# Reading a nanobody interface with MutT, one mutation at a time

The target was the Streptomyces 8-oxo-dGTP pyrophosphatase MutT, of the NUDIX family: MPPEQYAETVMKATAFACLYFTDEHDNPLQLRAVYSRIHPWQLAGGTMDPGERPWETALRECREETGIVFDGPAKLLASVFGQPGREWPYATIGFVFEGGRLTSGQIRSLTLDPAEHDEARVLSMPEWQKLMPRRDFARLEAVVEARRTGTAAFFDSWDWEDQ

The starting binder was a 125-residue nanobody (VHH): EVQLVESGGGLVQPGGSLRLSCAASGFTFSKYRMSWVRQAPGKGLEWIGRIKLNGFTSYNPSLKSLVTISRDNSKNTLYLQMNSLRAEDTATYYCARESPLELNGIVSPFGMDYWGQGTTVTVSS

This is the structural model for those sequences.
């Protein structure tokens, strides 16, 4: 069987990668996606392109979405698995990498594309809790905890939608 | 109605250059990422690259030495410049609009929701 035909018989997934940044007080940075009504607050990141590795995607998307050229090591904070659902027919695999702490000057110098992200906010976790859907906030909590403990989080029961 | 119309295809000699255009209508062109995709005869689709709103481009690594994507938002037009063309670059070339999906609160994936009819490029002596 040709490899192409064999590959059609196995599980398929898309993948994303992103970087988690905070300010100097460990308040998370998130970007508001103008195209999302349900999940507007997102980390800098995106879907992997053909031929990319997850770290390459994280660095590319970070530069494109924020202007930050991240120079630290690839340190994993979380991996994510999402089941296929009504709106997305493939599984999703995600990688959340450590972006570090930004100075006030770096935060002021963010370069957004307002047609995709019209705002960047750095807020405390209680403030994020008020702005984010419960499941989105729980994921952010796990990333925060992973940085604190040095133990990467794993989400294998990600629910993309209520069914 | 969203429409994407490719043009500029035709016959070109090996080593030649060609610029394809994609005229967009029925949506706010300047607010969307755009991609080029090609399909050689008897082959599957091959992603060429994407241009974001702020001018960032990303390319398929196997093609990035051949191609440059640009856009002119005042003309609602997407461009693909191809250089040093080879016989294996013979294909139908499509432009596509990328749109996000509402999946999760970490990142949104983008997919291609509207496609043009394509323009054919033949690289031959």
């Amino acid at each position: 069987m040709p490899p192409e035909q064999y590959a059609e018989t196995v599980m398929k997934a898309t993948a994303f990668a992103c970087l988690y940044f905070t300010d100097e007080h460990d308040n998370p940075l998130q970007l508001r996606a103008v195209y999302s009504r349900i999940h507007p607050w997102q980390l800098a990141g995106g879907t992997m392109d053909p031929g990319e590795r997850p770290w390459e995607t994280a660095l590319r998307e970070c530069r494109e979405e924020t202007g930050i050229v991240f120079d630290g090591p690839a340190k994993l904070l979380a991996s994510v698995f999402g089941q296929p659902g009504r709106e997305w027919p493939y599984a999703t695999i995600g990688f959340v990498f450590e972006g570090g702490r930004l100075t006030s000057g770096q935060i002021r110098s963010l370069t957004l594309d307002p047609a995709e992200h019209d705002e960047a906010r750095v807020l405390s976790m209680p403030e994020w809790q008020k702005l984010m859907p419960r499941r989105d906030f729980a994921r952010l909590e796990a990333v925060v905890e992973a940085r604190r403990t040095g133990t990467a989080a794993f989400f294998d029961s990600w629910d993309w939608e209520d069914q | 109605e969203v429409q994407l119309v490719e043009s500029g295809g035709g016959l070109v000699q090996p080593g030649g250059s060609l610029r394809l255009s994609c005229a967009a209508s029925g949506f706010t062109f300047s607010k969307y990422r755009m991609s080029w995709v090609r399909q050689a005869p008897g082959k599957g689709l091959e992603w060429i690259g994407r241009i974001k709103l702020n001018g960032f481009t990303s390319y398929n690594p196997s093609l990035k030495s051949l191609v440059t994507i640009s856009r002119d938002n005042s003309k609602n037009t997407l461009y693909l410049q191809m250089n040093s063309l080879r016989a294996e670059d013979t294909a139908t070339y499509y432009c596509a609009r990328e749109s996000p999906l509402e999946l999760n609160g970490i990142v949104s994936p983008f997919g291609m929701d509207y496609w043009g009819q394509g323009t054919t490029v033949t690289v031959s002596s």

The site had an acidic region, including target Asp49, Glu61, Glu64 and Glu116, which met Arg33 from the binder's CDR1 loop and Arg50 and Lys52 from CDR2. The binder's CDR3 lay against the target loop running from Tyr35 to Leu43 and reached the target aromatics Phe16, Trp88, Trp158 and Trp160. Residues are numbered sequentially along each chain, not by an antibody scheme.

Each variant added a mutation to the best design so far, the incumbent, and was compared with it. All structures and changes in binding were predicted, and none was measured.

## 1. Leu103→Gly

Replacing Leu103 in the binder's CDR3 with glycine came out ahead in the prediction, and this variant became the incumbent. The leucine had rested against target Glu87, Trp88 and Trp160, whereas glycine only grazed target Ser36, His39, Gln42 and Gln163. Next door, binder Glu102 gained a hydrogen bond to the backbone of target His39. Giving up hydrophobic contact is usually costly, but glycine's small size and flexibility may have let the loop settle more comfortably.

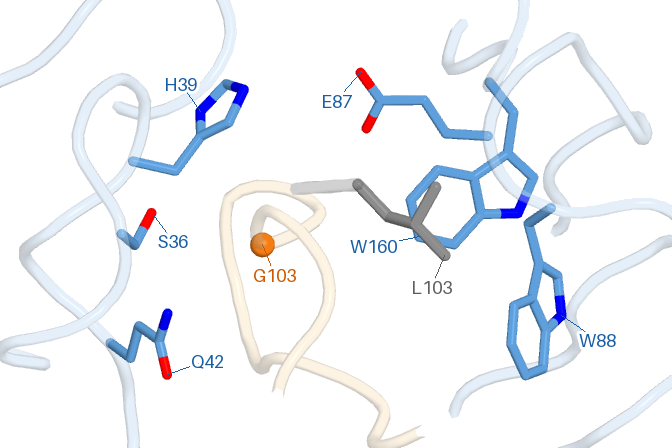
Leu103→Gly, with the old side chain in gray, the new residue in orange and target residues, including His39, Glu87, Trp88 and Trp160, in blue. Dashes in these pictures mark polar contacts in a single prediction; the text goes by what most predictions agree on, which may be fewer bonds.

## 2. Ile106→Phe

Phenylalanine in place of CDR3's Ile106 ranked about level with the incumbent and was not kept. Both residues touched target Phe16, Leu43 and Arg139 and made a backbone-to-backbone hydrogen bond with Leu43. The ring also reached target Cys18, Val80 and Val96, while binder Leu53 lost contact with target Ala115. There appeared to be room for a larger hydrophobic group, but no clear reward for it.

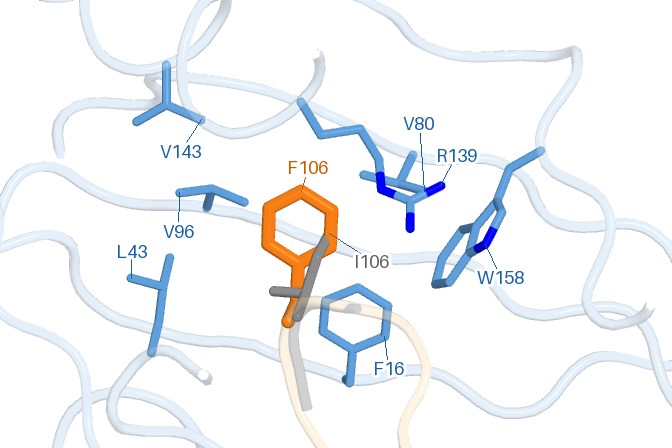
Ile106→Phe, shown with target Phe16, Leu43, Val80, Val96 and Arg139.

## 3. Gly103→Ile

With isoleucine at binder position 103, the design ranked worse, so glycine stayed. Isoleucine restored packing against target Glu87 and Trp88, but binder Glu102 lost its bond to the target His39 backbone, and binder Pro109 came away from Trp88. The branched side chain seemed to make its contacts at its neighbors' expense.

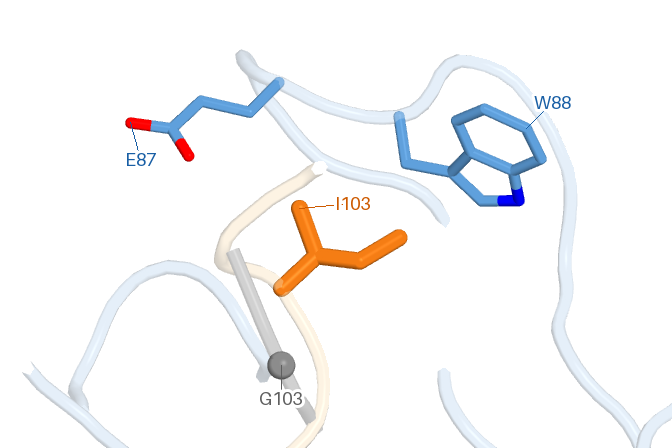
Gly103→Ile beside target Glu87 and Trp88, with the old binder laid onto the new pose.

## 4. Ser108→Ile

Changing CDR3's Ser108 to isoleucine was computed to be strongly unfavorable, and the incumbent stood. Serine had sat against target Tyr35 and hydrogen-bonded to target Gln42. Isoleucine touched both but made no such bond. Binder Glu102 also lost its bond to the target His39 backbone, and binder Pro109 its contact with target Trp88. A bulky nonpolar group in this polar spot probably disturbed the surrounding loop.

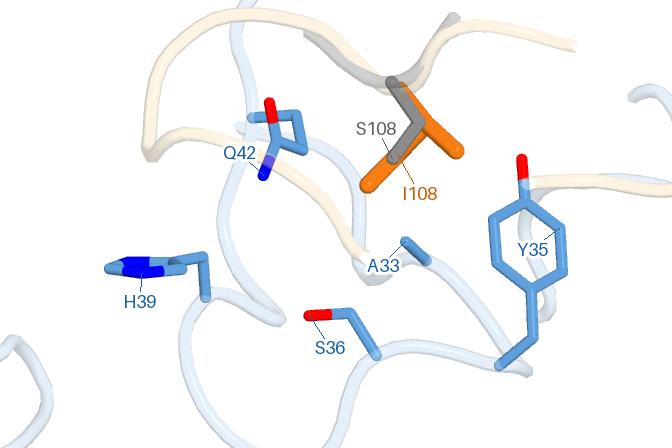
Ser108→Ile among target Ala33, Tyr35, Ser36, His39 and Gln42.

## 5. Ser108→Gly

Glycine at the same binder position came out behind in the prediction and was dropped. It bonded to target Gln42 through its backbone, but serine's side-chain hydrogen bond and its contact with target Tyr35 were gone. Read alongside isoleucine, this suggested that the hydroxyl was useful in itself, and that replacing it with bulk cost more than simply removing it.

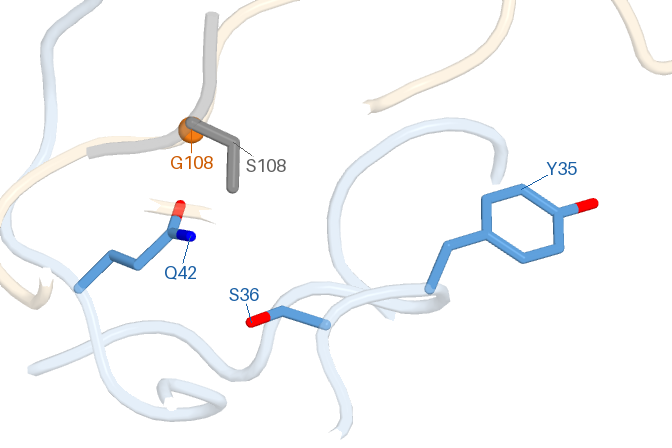
Ser108→Gly, shown with target Tyr35, Ser36 and Gln42.

## 6. Gly103→Gln

The variant with glutamine at binder position 103 ranked worse, leaving glycine in place. Glutamine leaned on target Trp88, and no lost contact elsewhere explained the result. Still, leucine, isoleucine and glutamine had all touched Trp88 and all trailed glycine. Since they differ in polarity and branching, the likelier common factor was that this part of the loop preferred no side chain.

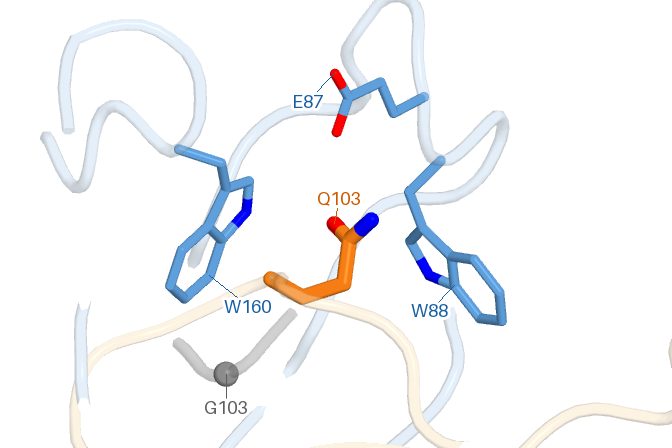
Gly103→Gln near target Glu87, Trp88 and Trp160, with the old binder superimposed on the new pose.

## 7. Glu102→Ile

Swapping CDR3's Glu102 for isoleucine was computed to be unfavorable, and glutamate was retained. It had hydrogen-bonded to target Ser36 and to the backbone of target Arg37, Ile38 and His39, a natural role for a carboxylate facing backbone NH groups. Isoleucine, whose side chain cannot accept hydrogen bonds, touched target Glu87 and Gln163 instead. Binder Pro109 also left target Trp88, and a new bond from the backbone of binder Gly103 to target His39 apparently did not compensate.

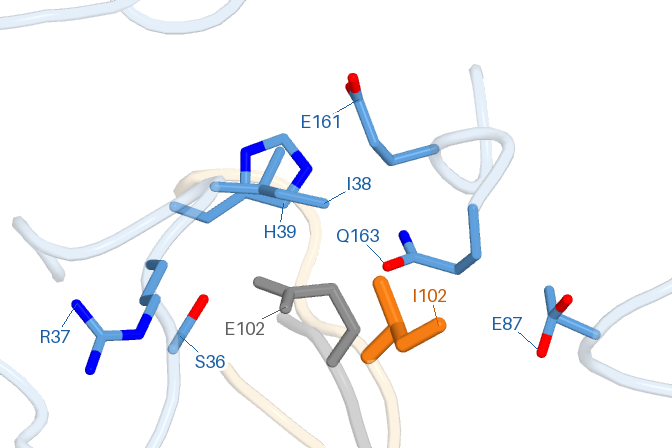
Glu102→Ile with target Ser36 through His39, Glu87 and Gln163.

## 8. Glu102→Arg

Arginine at binder position 102 fell far behind in the prediction and was discarded. It formed a salt bridge with target Glu87 but gave up glutamate's hydrogen bonds to the target's Ser36–His39 stretch. Binder Leu53, Ile106 and Pro109 also lost their packing against target Ala115, Leu43 and Trp88, respectively. The new charge pair seemed a poor trade for a network suited to an acidic group.

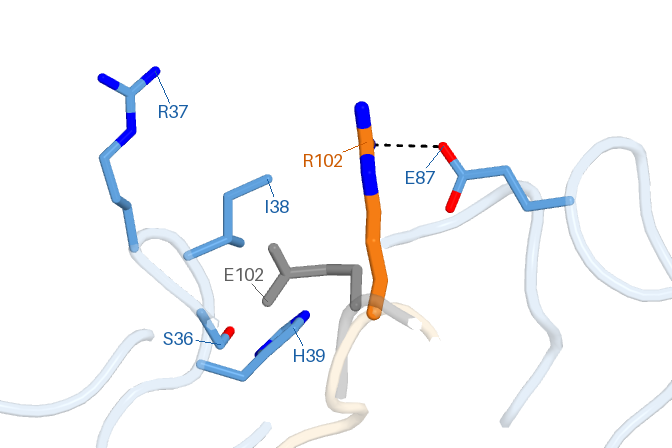
Glu102→Arg with target Ser36, Arg37, Ile38, His39 and Glu87.

## 9. Leu101→Phe

Mutating CDR3's Leu101 to phenylalanine left the ranking essentially unchanged, so leucine remained. Either side chain lay against target Trp88, although binder Phe56 lost contact with target Arg63 in the variant. An aromatic partner for the tryptophan appeared to offer no advantage over an aliphatic one.

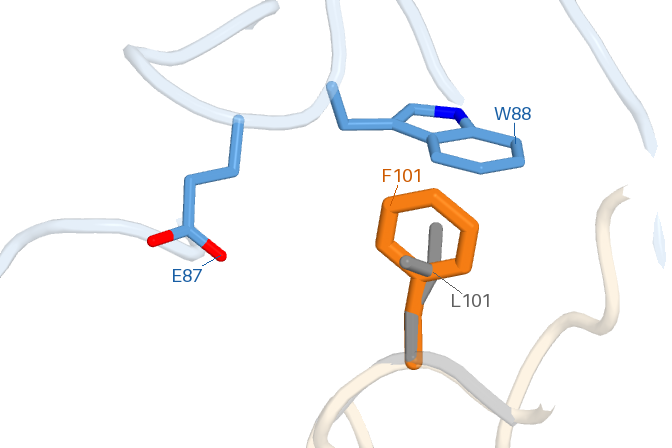
Leu101→Phe beside target Glu87 and Trp88.

## 10. Leu53→Ala

Shortening Leu53 in the binder's CDR2 to alanine ranked better, giving a new incumbent with both Ala53 and Gly103. Leucine had pressed against target Asp113, Ala115 and Glu116, while alanine only brushed the first two. A large nonpolar group can keep water from carboxylates without offering them anything in return, so trimming it may have relieved an awkward contact.

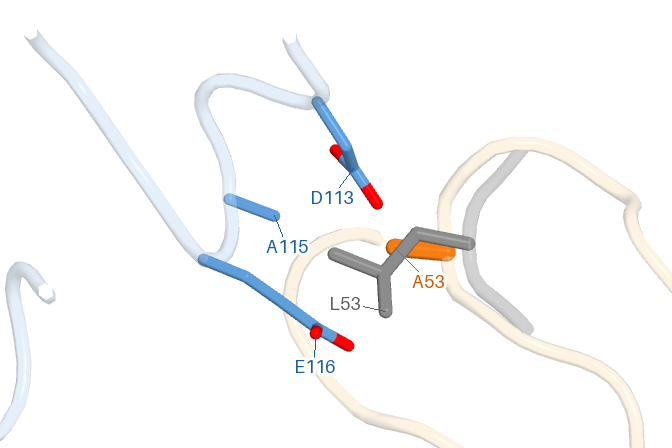
Leu53→Ala facing target Asp113, Ala115 and Glu116.

## 11. Ile106→Phe

On the Ala53 incumbent, the binder mutation Ile106→Phe again came out about even and was not carried forward. It preserved the contacts with target Phe16, Leu43 and Arg139, including the backbone bond to Leu43, and added target Cys18, Val96 and Val143. Binder Ser58 gained a hydrogen bond to target Glu64. In both backgrounds, more extensive contact did not mean stronger predicted binding.

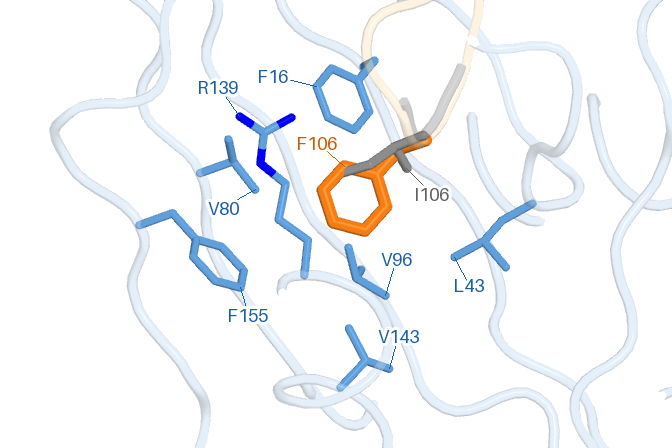
Ile106→Phe among target Phe16, Leu43, Val96, Arg139 and Val143.

## 12. Arg50→Asp

Turning CDR2's Arg50 into aspartate ranked far worse, and arginine stayed. Arginine had made a salt bridge with target Asp49, despite lying near the positive target Arg60. Aspartate put a negative charge beside Asp49, and this switch from attraction to repulsion was the likely cause.

Elsewhere, binder Ser58 gained hydrogen bonds to target Asp49 and Arg60, while binder Glu102 picked up contact with target Glu87 and lost its bond to the target His39 backbone. These rearrangements did not rescue the variant.

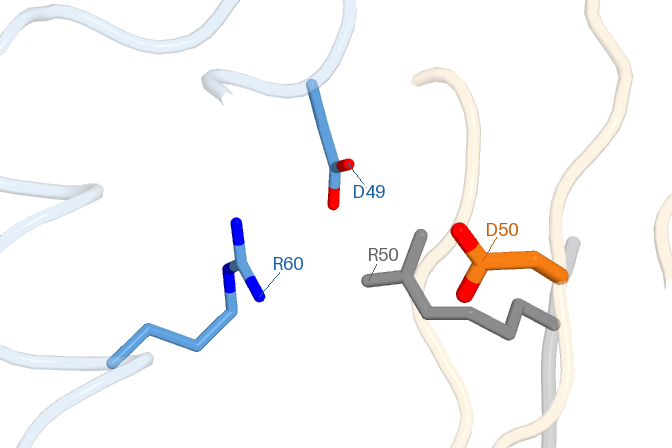
Arg50→Asp, shown with target Asp49 and Arg60.

## 13. Gly111→Tyr

Tyrosine in place of CDR3's Gly111 was computed to be favorable, and it joined Ala53 and Gly103 in the incumbent. Glycine had made no consistent contact with the target, and tyrosine only skimmed target Trp88. Farther away, binder Asn54 gained a hydrogen bond to the backbone of target Glu64, and the binder's framework residue Pro61 met target Pro50. Tyrosine may have steadied the loop or shifted how the nanobody sat, but its own light contact did not explain the gain.

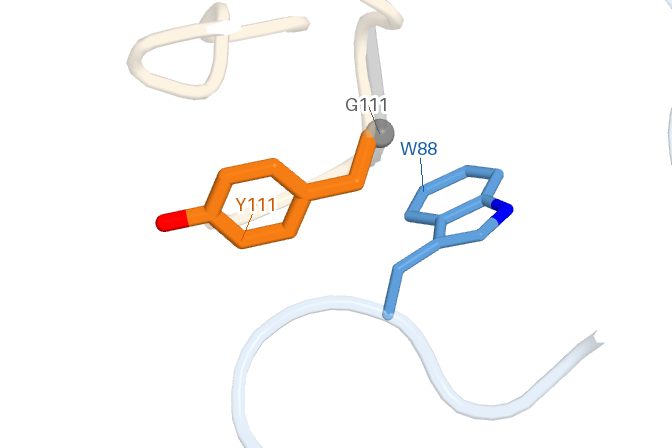
Gly111→Tyr near target Trp88.

## 14. Glu102→Asp

Aspartate at binder position 102 roughly tied with the incumbent in the prediction, so glutamate was kept. The shorter acid preserved the hydrogen bonds to target Ser36 and the backbone of target Arg37 and Ile38, and added one to the His39 backbone. Binder Leu101 also gained contact with target Glu87. Set against isoleucine and arginine, this suggested that the carboxylate mattered more than the length of the side chain.

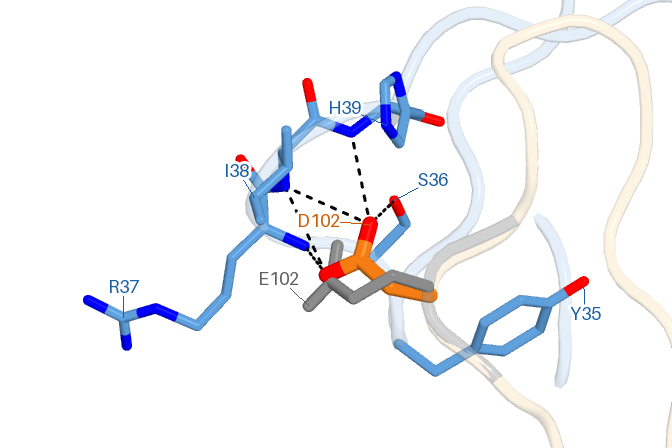
Glu102→Asp alongside target Tyr35 through His39.

## 15. Val107→Asn

Exchanging CDR3's Val107 for asparagine was computed to be about neutral, and the incumbent held. Valine had lain against target Phe16, Gly45 and Gly46, of which asparagine kept only Phe16. Binder Ile106 lost its packing and backbone bond with target Leu43, and binder Ser108 lost its backbone bond to target Gln42. The contacts did not explain why these losses cost so little.

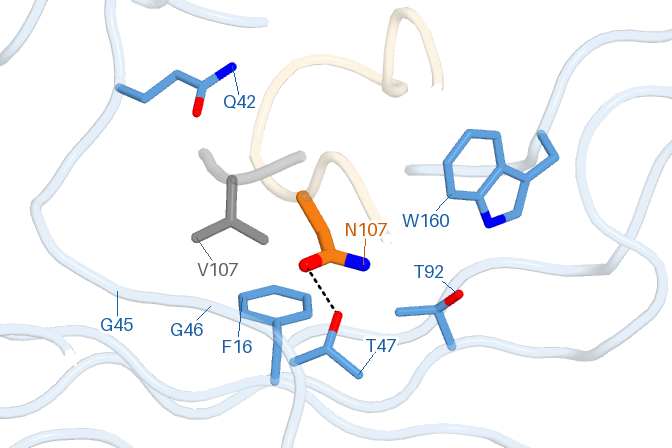
Val107→Asn with target Phe16, Gln42, Gly45 and Gly46.

## The resulting design

The best design overall carried Leu53→Ala, Leu103→Gly and Gly111→Tyr. It ranked far better than the start, and its interface was predicted with confidence.

Its sequence was: EVQLVESGGGLVQPGGSLRLSCAASGFTFSKYRMSWVRQAPGKGLEWIGRIKANGFTSYNPSLKSLVTISRDNSKNTLYLQMNSLRAEDTATYYCARESPLEGNGIVSPFYMDYWGQGTTVTVSS

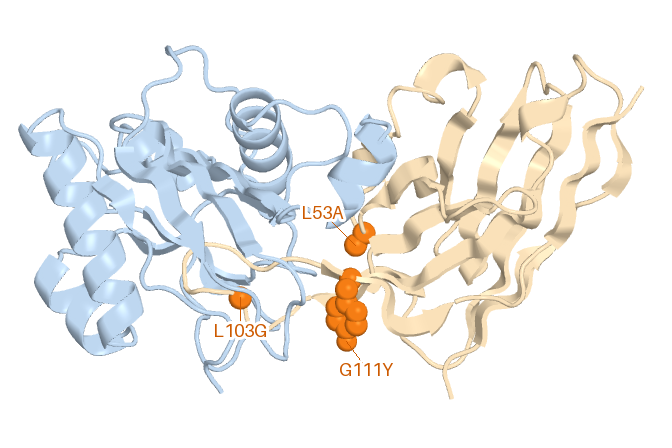
The whole final complex, with the target in pale blue, the binder in pale orange and the side chains that differ from the start as orange spheres.

## What this target wants from a binder

The predictions favored well-placed polar side chains at three binder positions. Position 50 was far better as arginine than as aspartate opposite target Asp49. Position 102 called for an acid, glutamate or aspartate, to engage the target's Ser36–His39 loop. Position 108 did best with serine's small hydroxyl beside target Tyr35 and Gln42. Binder Arg33 and Lys52 made further salt bridges, and binder Trp47, Phe56 and Phe110 added packing, though no variant tested them.

Around these anchors, the predictions preferred glycine at binder position 103, alanine over leucine at 53, and tyrosine over glycine at 111. They tolerated phenylalanine at 101 or 106 and asparagine at 107 without rewarding them. The changes they argued against were reversing the charge at 50 or 102, removing the hydrogen-bonding group at 102 or 108, and adding bulk at 103, even when the new side chain made contacts of its own.